The target was a rhodanese domain-containing protein from Sclerotiniaceae.

Target sequence: MADWASVFPAARAAVPGIDNKIVLKKIEDGEKNFLIIDVRREDWEGGMVTGALNLPAQTFYYSRNALLDIAIKSGVEQVIFYCGSCNGRGPRCAGWFQDLINEESTEGKKISLEVFYLIGGIKGWARDFKGKQMLGFDKEFLRKLADNI

Starting minibinder sequence: RRRARRELRRLFRLHFGFYFNFYPKDGRPPLDTAIDEFQRALGRADPDDPEVAIVEFAFRIRPYFPDGASELLASQLRILFRLFRRAEERSR

Computed backbone of the complex, before any changes:
């Protein structure tokens, strides 16, 4: 069976990771100029980081322009992508988004939006913060993580 | 041209279309109908306190999402409402 990403081009940009402690502090401080994107599909385990918007990776390539447009118009300055463990879907979607930013940046118009992936993903978040700043947090998610060590 | 609602409709379709197409339920409203209902809810919402309209809409479309996802859905709608409202204000 073909991989879901095989119908899309490879991401060209390498997007930096951001430490989850930094993101936790942004949420706790009530910062409003950043956006967190959860690219998981139906894998709801562990819940979502508070304030995250879900845009599944399987369709994110088609969502790129809409996200960029609303981020610019609403004054968002940073977009942070995550998935389960962020070794695949999260960094790929972040790369696709950065590629679009690079393509849309011209001499007369420079897009200054910063793009990151969340180091450790939702699994790292749940492990490190035990449900802090999560919506729909499931304690069994932490138990599954311990069994998977 | 300056209709933040048109952009909301596009993003809503891209954001939620996956769930409506992969989670059909008996008596389901079509995705386009759900988008229209959301836009009407935004039009009725108090711009300073949209919570009632958001929660009512999330409750109405909950059958199209996994069980227990109502709070997550409402969170999604709050984020979208905030982004589009800020975009509208900044475009004036």
């Amino acid at each position: 069976m073909a991989d879901w990403a095989s119908v899309f081009p490879a991401a060209r940009a390498a997007v930096p990771g951001i430490d989850n402690k930094i993101v936790l502090k942004k949420i706790e401080d009530g910062e409003k100029n950043f956006l967190i994107i959860d690219v998981r599909r139906e894998d709801w385990e562990g819940g979502m980081v508070t304030g995250a918007l879900n845009l599944p990776a399987q369709t994110f390539y088609y969502s790129r322009n809409a996200l960029l447009d609303i981020a610019i118009k609403s004054g968002v300055e940073q977009v942070i992508f995550y998935c389960g463990s962020c070794n695949g879907r999260g960094p790929r979607c972040a790369g696709w988004f950065q590629d679009l930013i690079n393509e849309e940046s011209t001499e007369g118009k420079k897009i200054s939006l910063e793009v990151f992936y969340l180091i450790g993903g939702i699994k790292g978040w749940a492990r490190d913060f035990k449900g802090k700043q999560m919506l729909g947090f499931d304690k069994e998610f932490l138990r599954k993580l311990a069994d998977n060590i | 041209r300056r209709r933040a609602r048109r952009e909301l409709r596009r993003l809503f379709r891209l954001h939620f279309g996956f769930y409506f197409n992969f989670y059909p339920k008996d008596g389901r409203p079509p995705l386009d109908t759900a988008i229209d209902e959301f836009q009407r809810a935004l039009g009725r919402a108090d711009p300073d306190d949209p919570e009632v309209a958001i929660v009512e809409f999330a409750f109405r479309i909950r059958p199209y999402f996994p069980d227990g996802a109502s709070e997550l859905l409402a969170s999604q709608l709050r984020i979208l409402f905030r982004l589009f409202r800020r975009a509208e204000e900044r475009s004036r």

All structures and binding outcomes here were computed predictions, not measurements.

The first mutant changed Q to M at position 76 and was predicted to bind far more loosely than the starting design, which served as the template. Q76, on the binder's fourth helix, had rested against target L53 and N54 and hydrogen-bonded to the backbone of A52 and N54. The mutant could not be placed reliably on the target. Methionine is similar in length but lacks glutamine's amide, so losing those bonds was a likely cause.

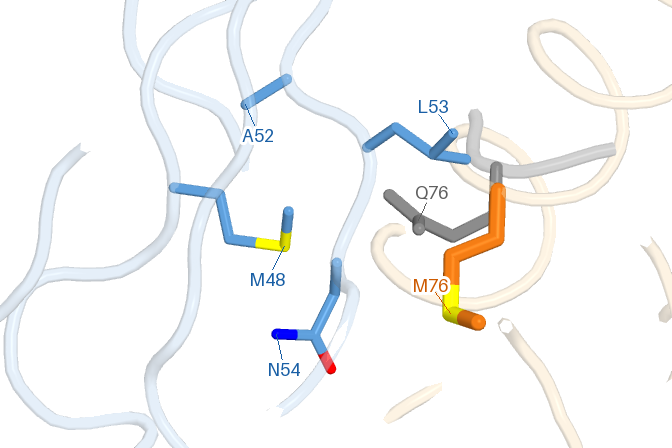
Q to M at position 76, overlaid on the template's pose near target M48 and A52 to N54, with the old side chain gray, the new one orange and target residues blue. Throughout, dashed lines are the polar contacts of just the one model drawn; the discussion ignores those that don't recur across predictions.

Substituting P to I at position 47 was predicted to be affinity-neutral. Neither side chain at this binder loop position made lasting contact with the target. Binder Y19 picked up a contact with target E42, without evident benefit, and the template was unchanged.

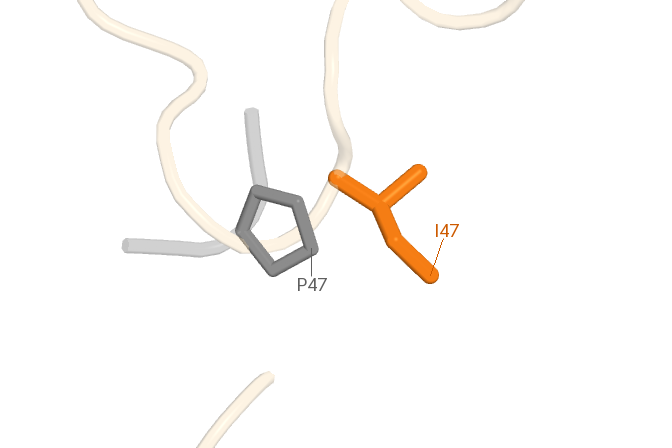
P to I at position 47, with no target residue near enough to draw.

The next mutant combined R to Q at position 10, F to M at position 18 and Q to Y at position 76. The expected effect on affinity was strongly detrimental, and no dependable pose emerged. In the binder's first helix, R10 had only grazed target N65 and A66, while F18 had leaned on R41 and P56. Replacing the amide at 76 with a bulky ring was a plausible cause, although the three substitutions could not be separated.

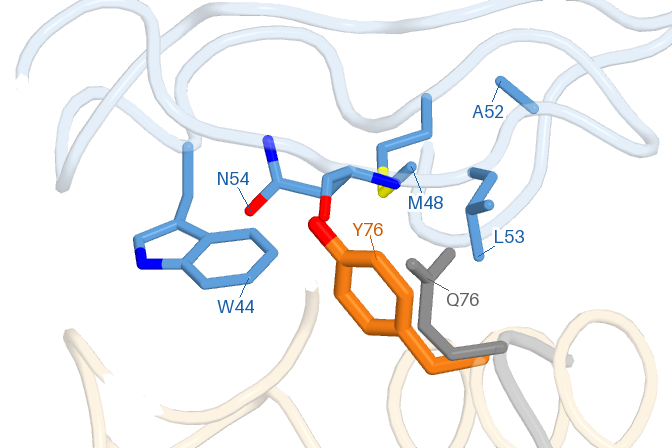
Q to Y at position 76, overlaid on the template's pose near target W44, M48 and A52 to N54.

With H to A at position 15, Y to R at position 19 and K to G at position 25, the binder was predicted to be tighter than the template. H15 had lain against target N54 and L55 and hydrogen-bonded to the N54 backbone, whereas alanine only brushed them. R19 kept tyrosine's hydrogen bond to target N54 but gave up its contact with W44 and its bond to the R41 backbone. Loop position 25 had no steady contact either way. Binder L11 and L14 also lost contact with target A66 and Y62, respectively. These losses did not explain the gain, and no single substitution could be credited. All three entered the new template.

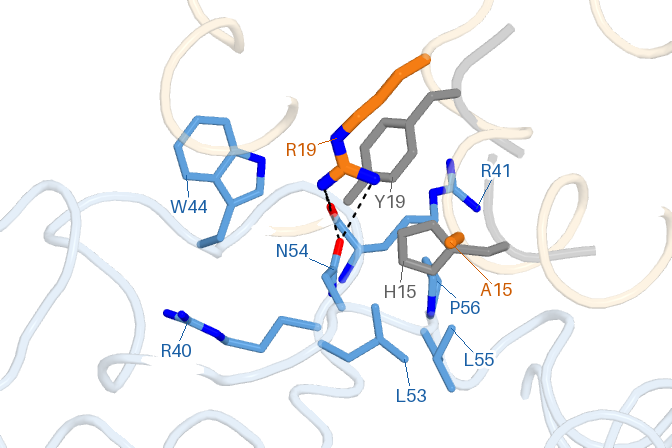
Y to R at position 19 and H to A at position 15, near target R41, W44, N54 and L55.

Changing Q to L at position 76 was modelled as strongly affinity-reducing, leaving the binding pose uncertain. In this template, Q76 still touched target L53 and N54 and bonded to the N54 backbone. Leucine could offer nonpolar contact but no side-chain hydrogen bond, again suggesting that the amide mattered.

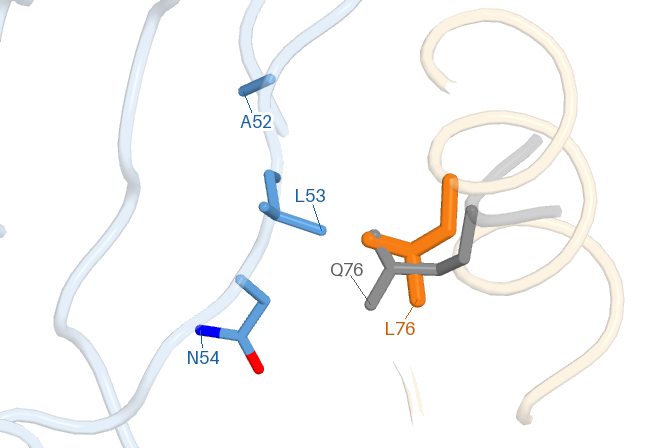
Q to L at position 76, beside target A52, L53 and N54.

For S to L at position 75, the predicted effect on affinity was detrimental. Both side chains, on the binder's fourth helix, only skimmed target L135, and binder E71 lost its own contact with that residue. The larger leucine may have disturbed the local fit without finding a hydrophobic pocket of its own.

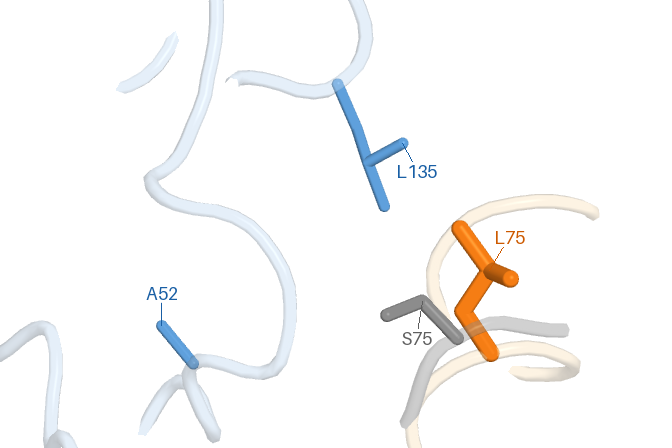
S to L at position 75, near target A52 and L135.

A mutant carrying G to L at position 68, E to V at position 71 and L to Y at position 83 was expected to bind much more loosely than the template. Binder G68, in a loop, had made no steady contact, E71 had touched target L135, and L83 had nestled among target L35, I70 and S74. With no trustworthy pose, the cause stayed open. Tyrosine might have crowded that largely nonpolar site, or losing glycine might have strained the loop.

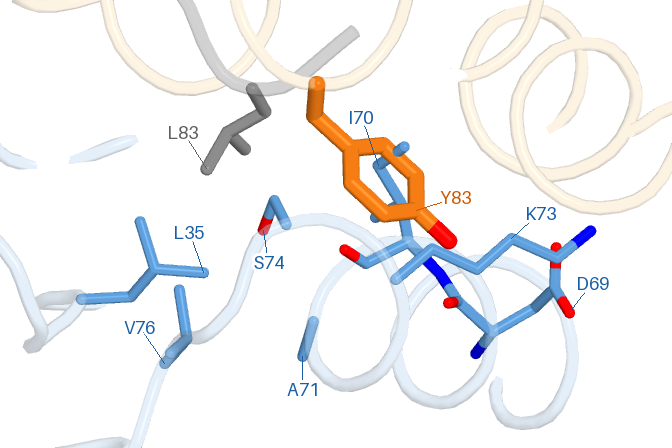
L to Y at position 83, overlaid on the template's pose near target L35, I70, K73 and S74.

Together, L to P at position 80, F to N at position 84 and R to Q at position 90 were predicted to reduce affinity sharply, and the complex could not be modelled with confidence. All lay in the binder's fourth helix. L80 had covered target L53, F84 had grazed I70, and R90 had met S74 and G75 while hydrogen-bonding to the K73 backbone. Proline tends to break helices, and the other substitutions removed a ring and shortened a hydrogen-bond donor, so any could have contributed.

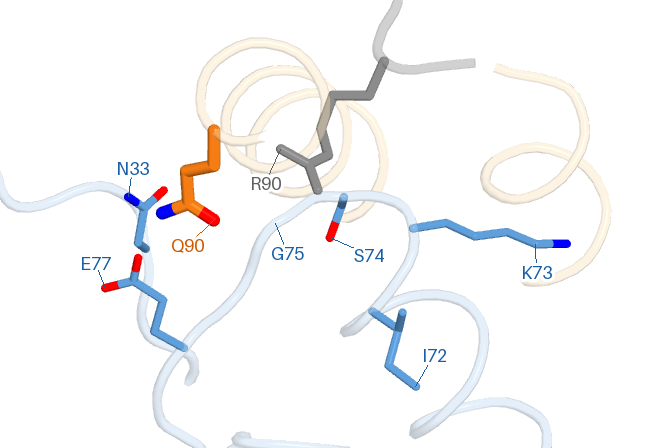
R to Q at position 90, overlaid on the template's pose near target N33, K73, S74 and G75.

The computed effect of E to S at position 7 on affinity was beneficial. In the template, this first-helix glutamate had made only glancing contact with target N65, A66 and D69. Serine settled against A66, D69 and I70 and hydrogen-bonded to D69, while binder L11 gained contacts with target A66, L67 and I70. Replacing an acid near an aspartate with a small hydroxyl probably eased repulsion and let the helix sit closer. This mutant became the template.

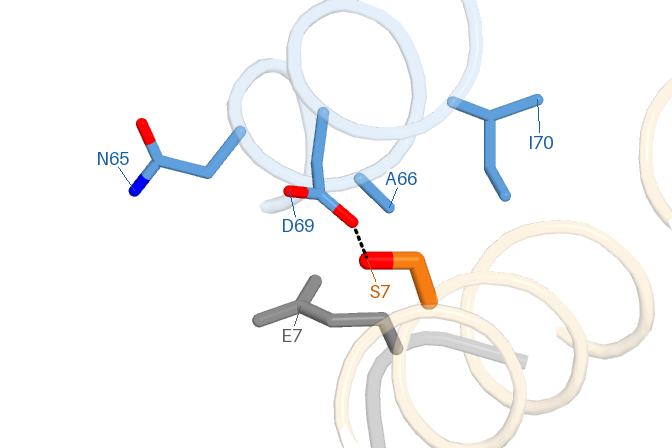
E to S at position 7, beside target N65, A66, D69 and I70.

Next came R to A at position 3, A to L at position 15 and Q to F at position 76, giving a binder predicted to be far looser than the template, with no credible pose. Binder R3 had been near the like charge of target K73, and A15 had brushed N54 and L55. Q76 had touched target W44 and L53 and bonded to the A52 and N54 backbone. Phenylalanine could not make those bonds, which fitted the earlier results at 76, though the other substitutions might have shared the blame.

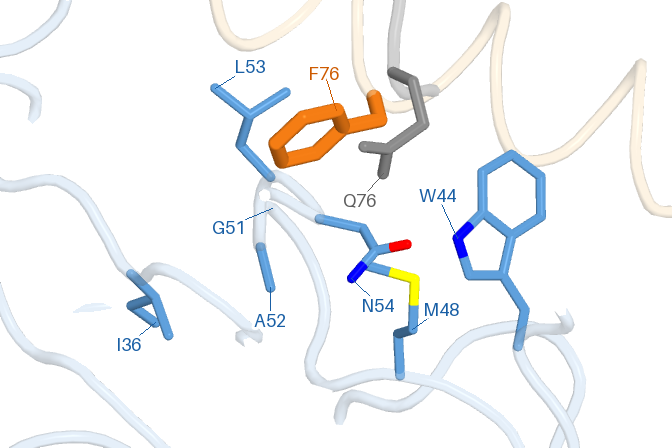
Q to F at position 76, overlaid on the template's pose near target W44, M48 and A52 to N54.

Substituting F to R at position 18 was predicted to enhance affinity. The binder's phenylalanine had rested on target E42, P56 and T59. Arginine gave up those contacts and sat near the like charge of target R41, which did not explain the improvement. Elsewhere, binder R10, Q76 and L83 gained contacts with target S63, M48 and S74, respectively, although Q76 lost its bond to the A52 backbone. A small repositioning of the binder may therefore have been responsible. R18 was carried into the template.

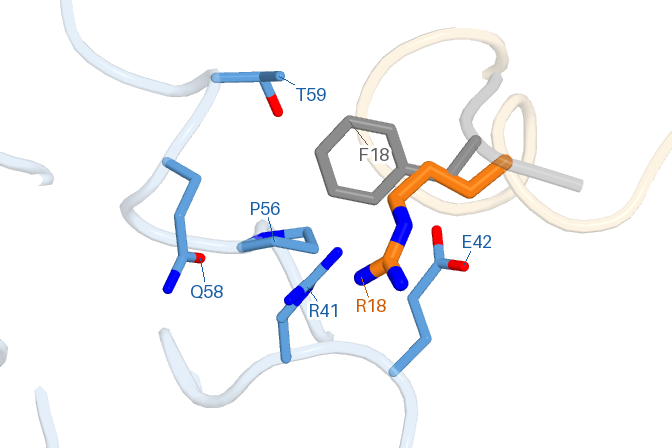
F to R at position 18, near target R41, E42, P56 and T59.

For R to H at position 10, L to A at position 14 and Q to M at position 76, the expected effect on affinity was detrimental. H10 kept arginine's contacts with target S63 and A66 and added hydrogen bonds to S63 and the Y62 backbone. However, L14 had fitted against target L55, T59 and F60, and alanine hardly reached the surface. M76 stayed against target W44 and L53 but lacked the bond to the N54 backbone. The losses at 14 and 76 probably outweighed the new bonds at 10.

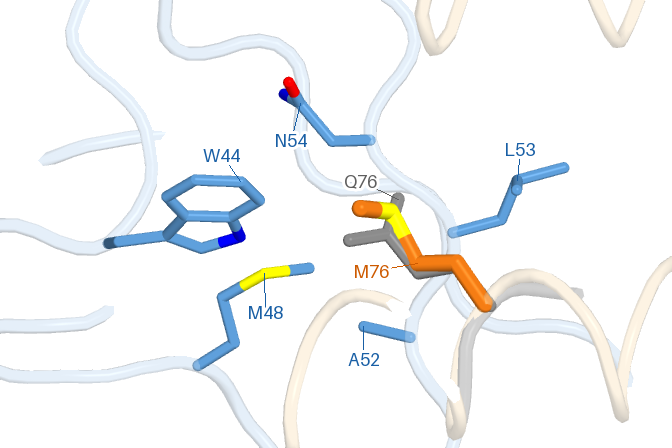
Q to M at position 76, among target W44, M48 and A52 to N54.

With L to Q at position 72, the binder was predicted to be looser than the template. Both side chains, on the fourth helix, contacted target W44, M48 and L135, but glutamine brought a polar amide into this hydrophobic cluster, probably at a cost in shedding water. Other contacts shifted too: binder R19 and L73 reached target W44 as F65 left it, and binder S7 lost target I70.

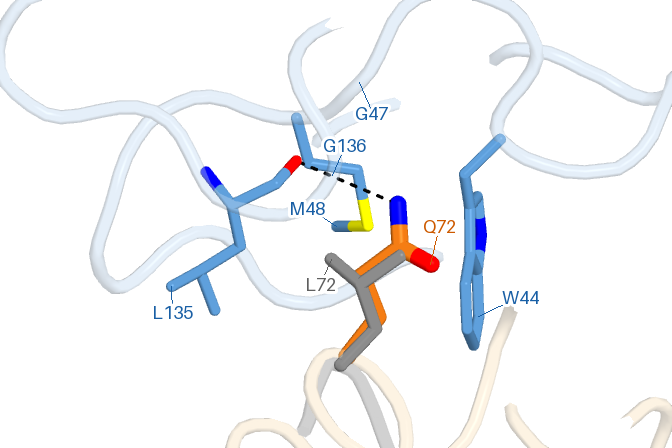
L to Q at position 72, among target W44, M48 and L135.

The combination of R to P at position 18, S to G at position 75 and R to E at position 78 was modelled as strongly affinity-reducing. None of the new residues held a steady contact, but the old ones had offered little: R18 had been near target R41, S75 had skimmed G51 and L135, and R78 had made no lasting contact. Binder F65 and A69 left target W44 and Q76 left M48, although binder R19 gained hydrogen bonds to target R41 and N54. Proline and glycine both tend to destabilize helices, so the damage may have been structural.

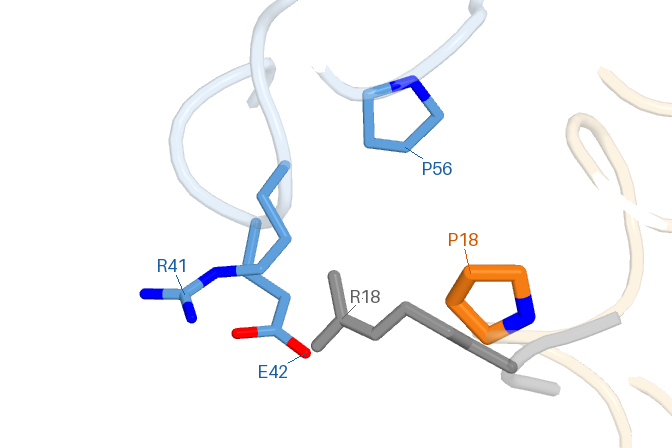
R to P at position 18, near target R41, E42 and P56.

The predicted effect of D to P at position 46 on affinity was detrimental. Neither residue in this binder loop made steady contact with the target. Nevertheless, binder F65, Q76 and L83 lost contacts with target W44, M48 and S74, respectively, while binder R10 and R19 gained hydrogen bonds. Any effect was presumably indirect, perhaps through proline constraining the loop.

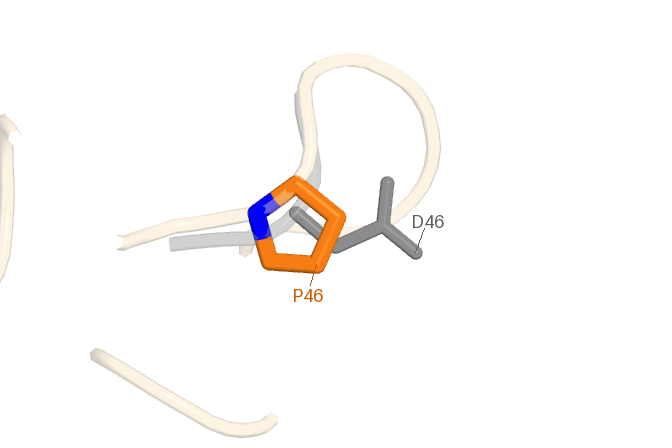
D to P at position 46, with no target residue near enough to draw.

The best design was thus the last template, predicted to bind far better than the start and with a confidently modelled interface. It carried E to S at position 7, H to A at position 15, F to R at position 18, Y to R at position 19 and K to G at position 25.

Final sequence: RRRARRSLRRLFRLAFGRRFNFYPGDGRPPLDTAIDEFQRALGRADPDDPEVAIVEFAFRIRPYFPDGASELLASQLRILFRLFRRAEERSR

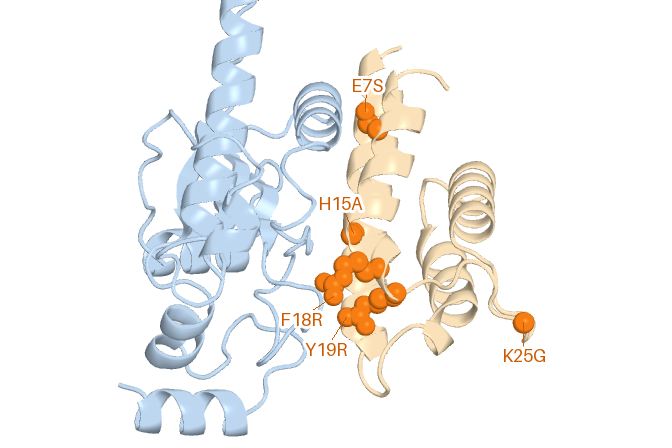
The final complex, with the target pale blue, the binder pale orange and side chains differing from the start as orange spheres.

The predictions favored a binder that laid two helices across the target's nonpolar patches and secured them with hydrogen bonds. On the fourth helix, the clearest preferences were glutamine at 76, bonding to the target's N54 backbone, and a hydrophobic leucine at 72, against target W44, M48 and L135. Binder I79, L80 and L83 covered target L53, L35 and I70, while R86 and R90 bonded to the target backbone at K32, K73 and S74, though none of these was tested alone. On the first helix, the models favored a small hydroxyl at 7 beside target D69, with L11 and L14 filling the surface around target L55, F60 and L67. They also preferred arginine to phenylalanine at 18, for unclear reasons.

The predictions argued against nonpolar or aromatic replacements at binder position 76, a polar side chain at 72, an acid at 7, leucine at 75 and proline at 46. Less directly, since the evidence came from combined substitutions, they discouraged trimming L14, enlarging L83 and putting proline or glycine into the binding helices.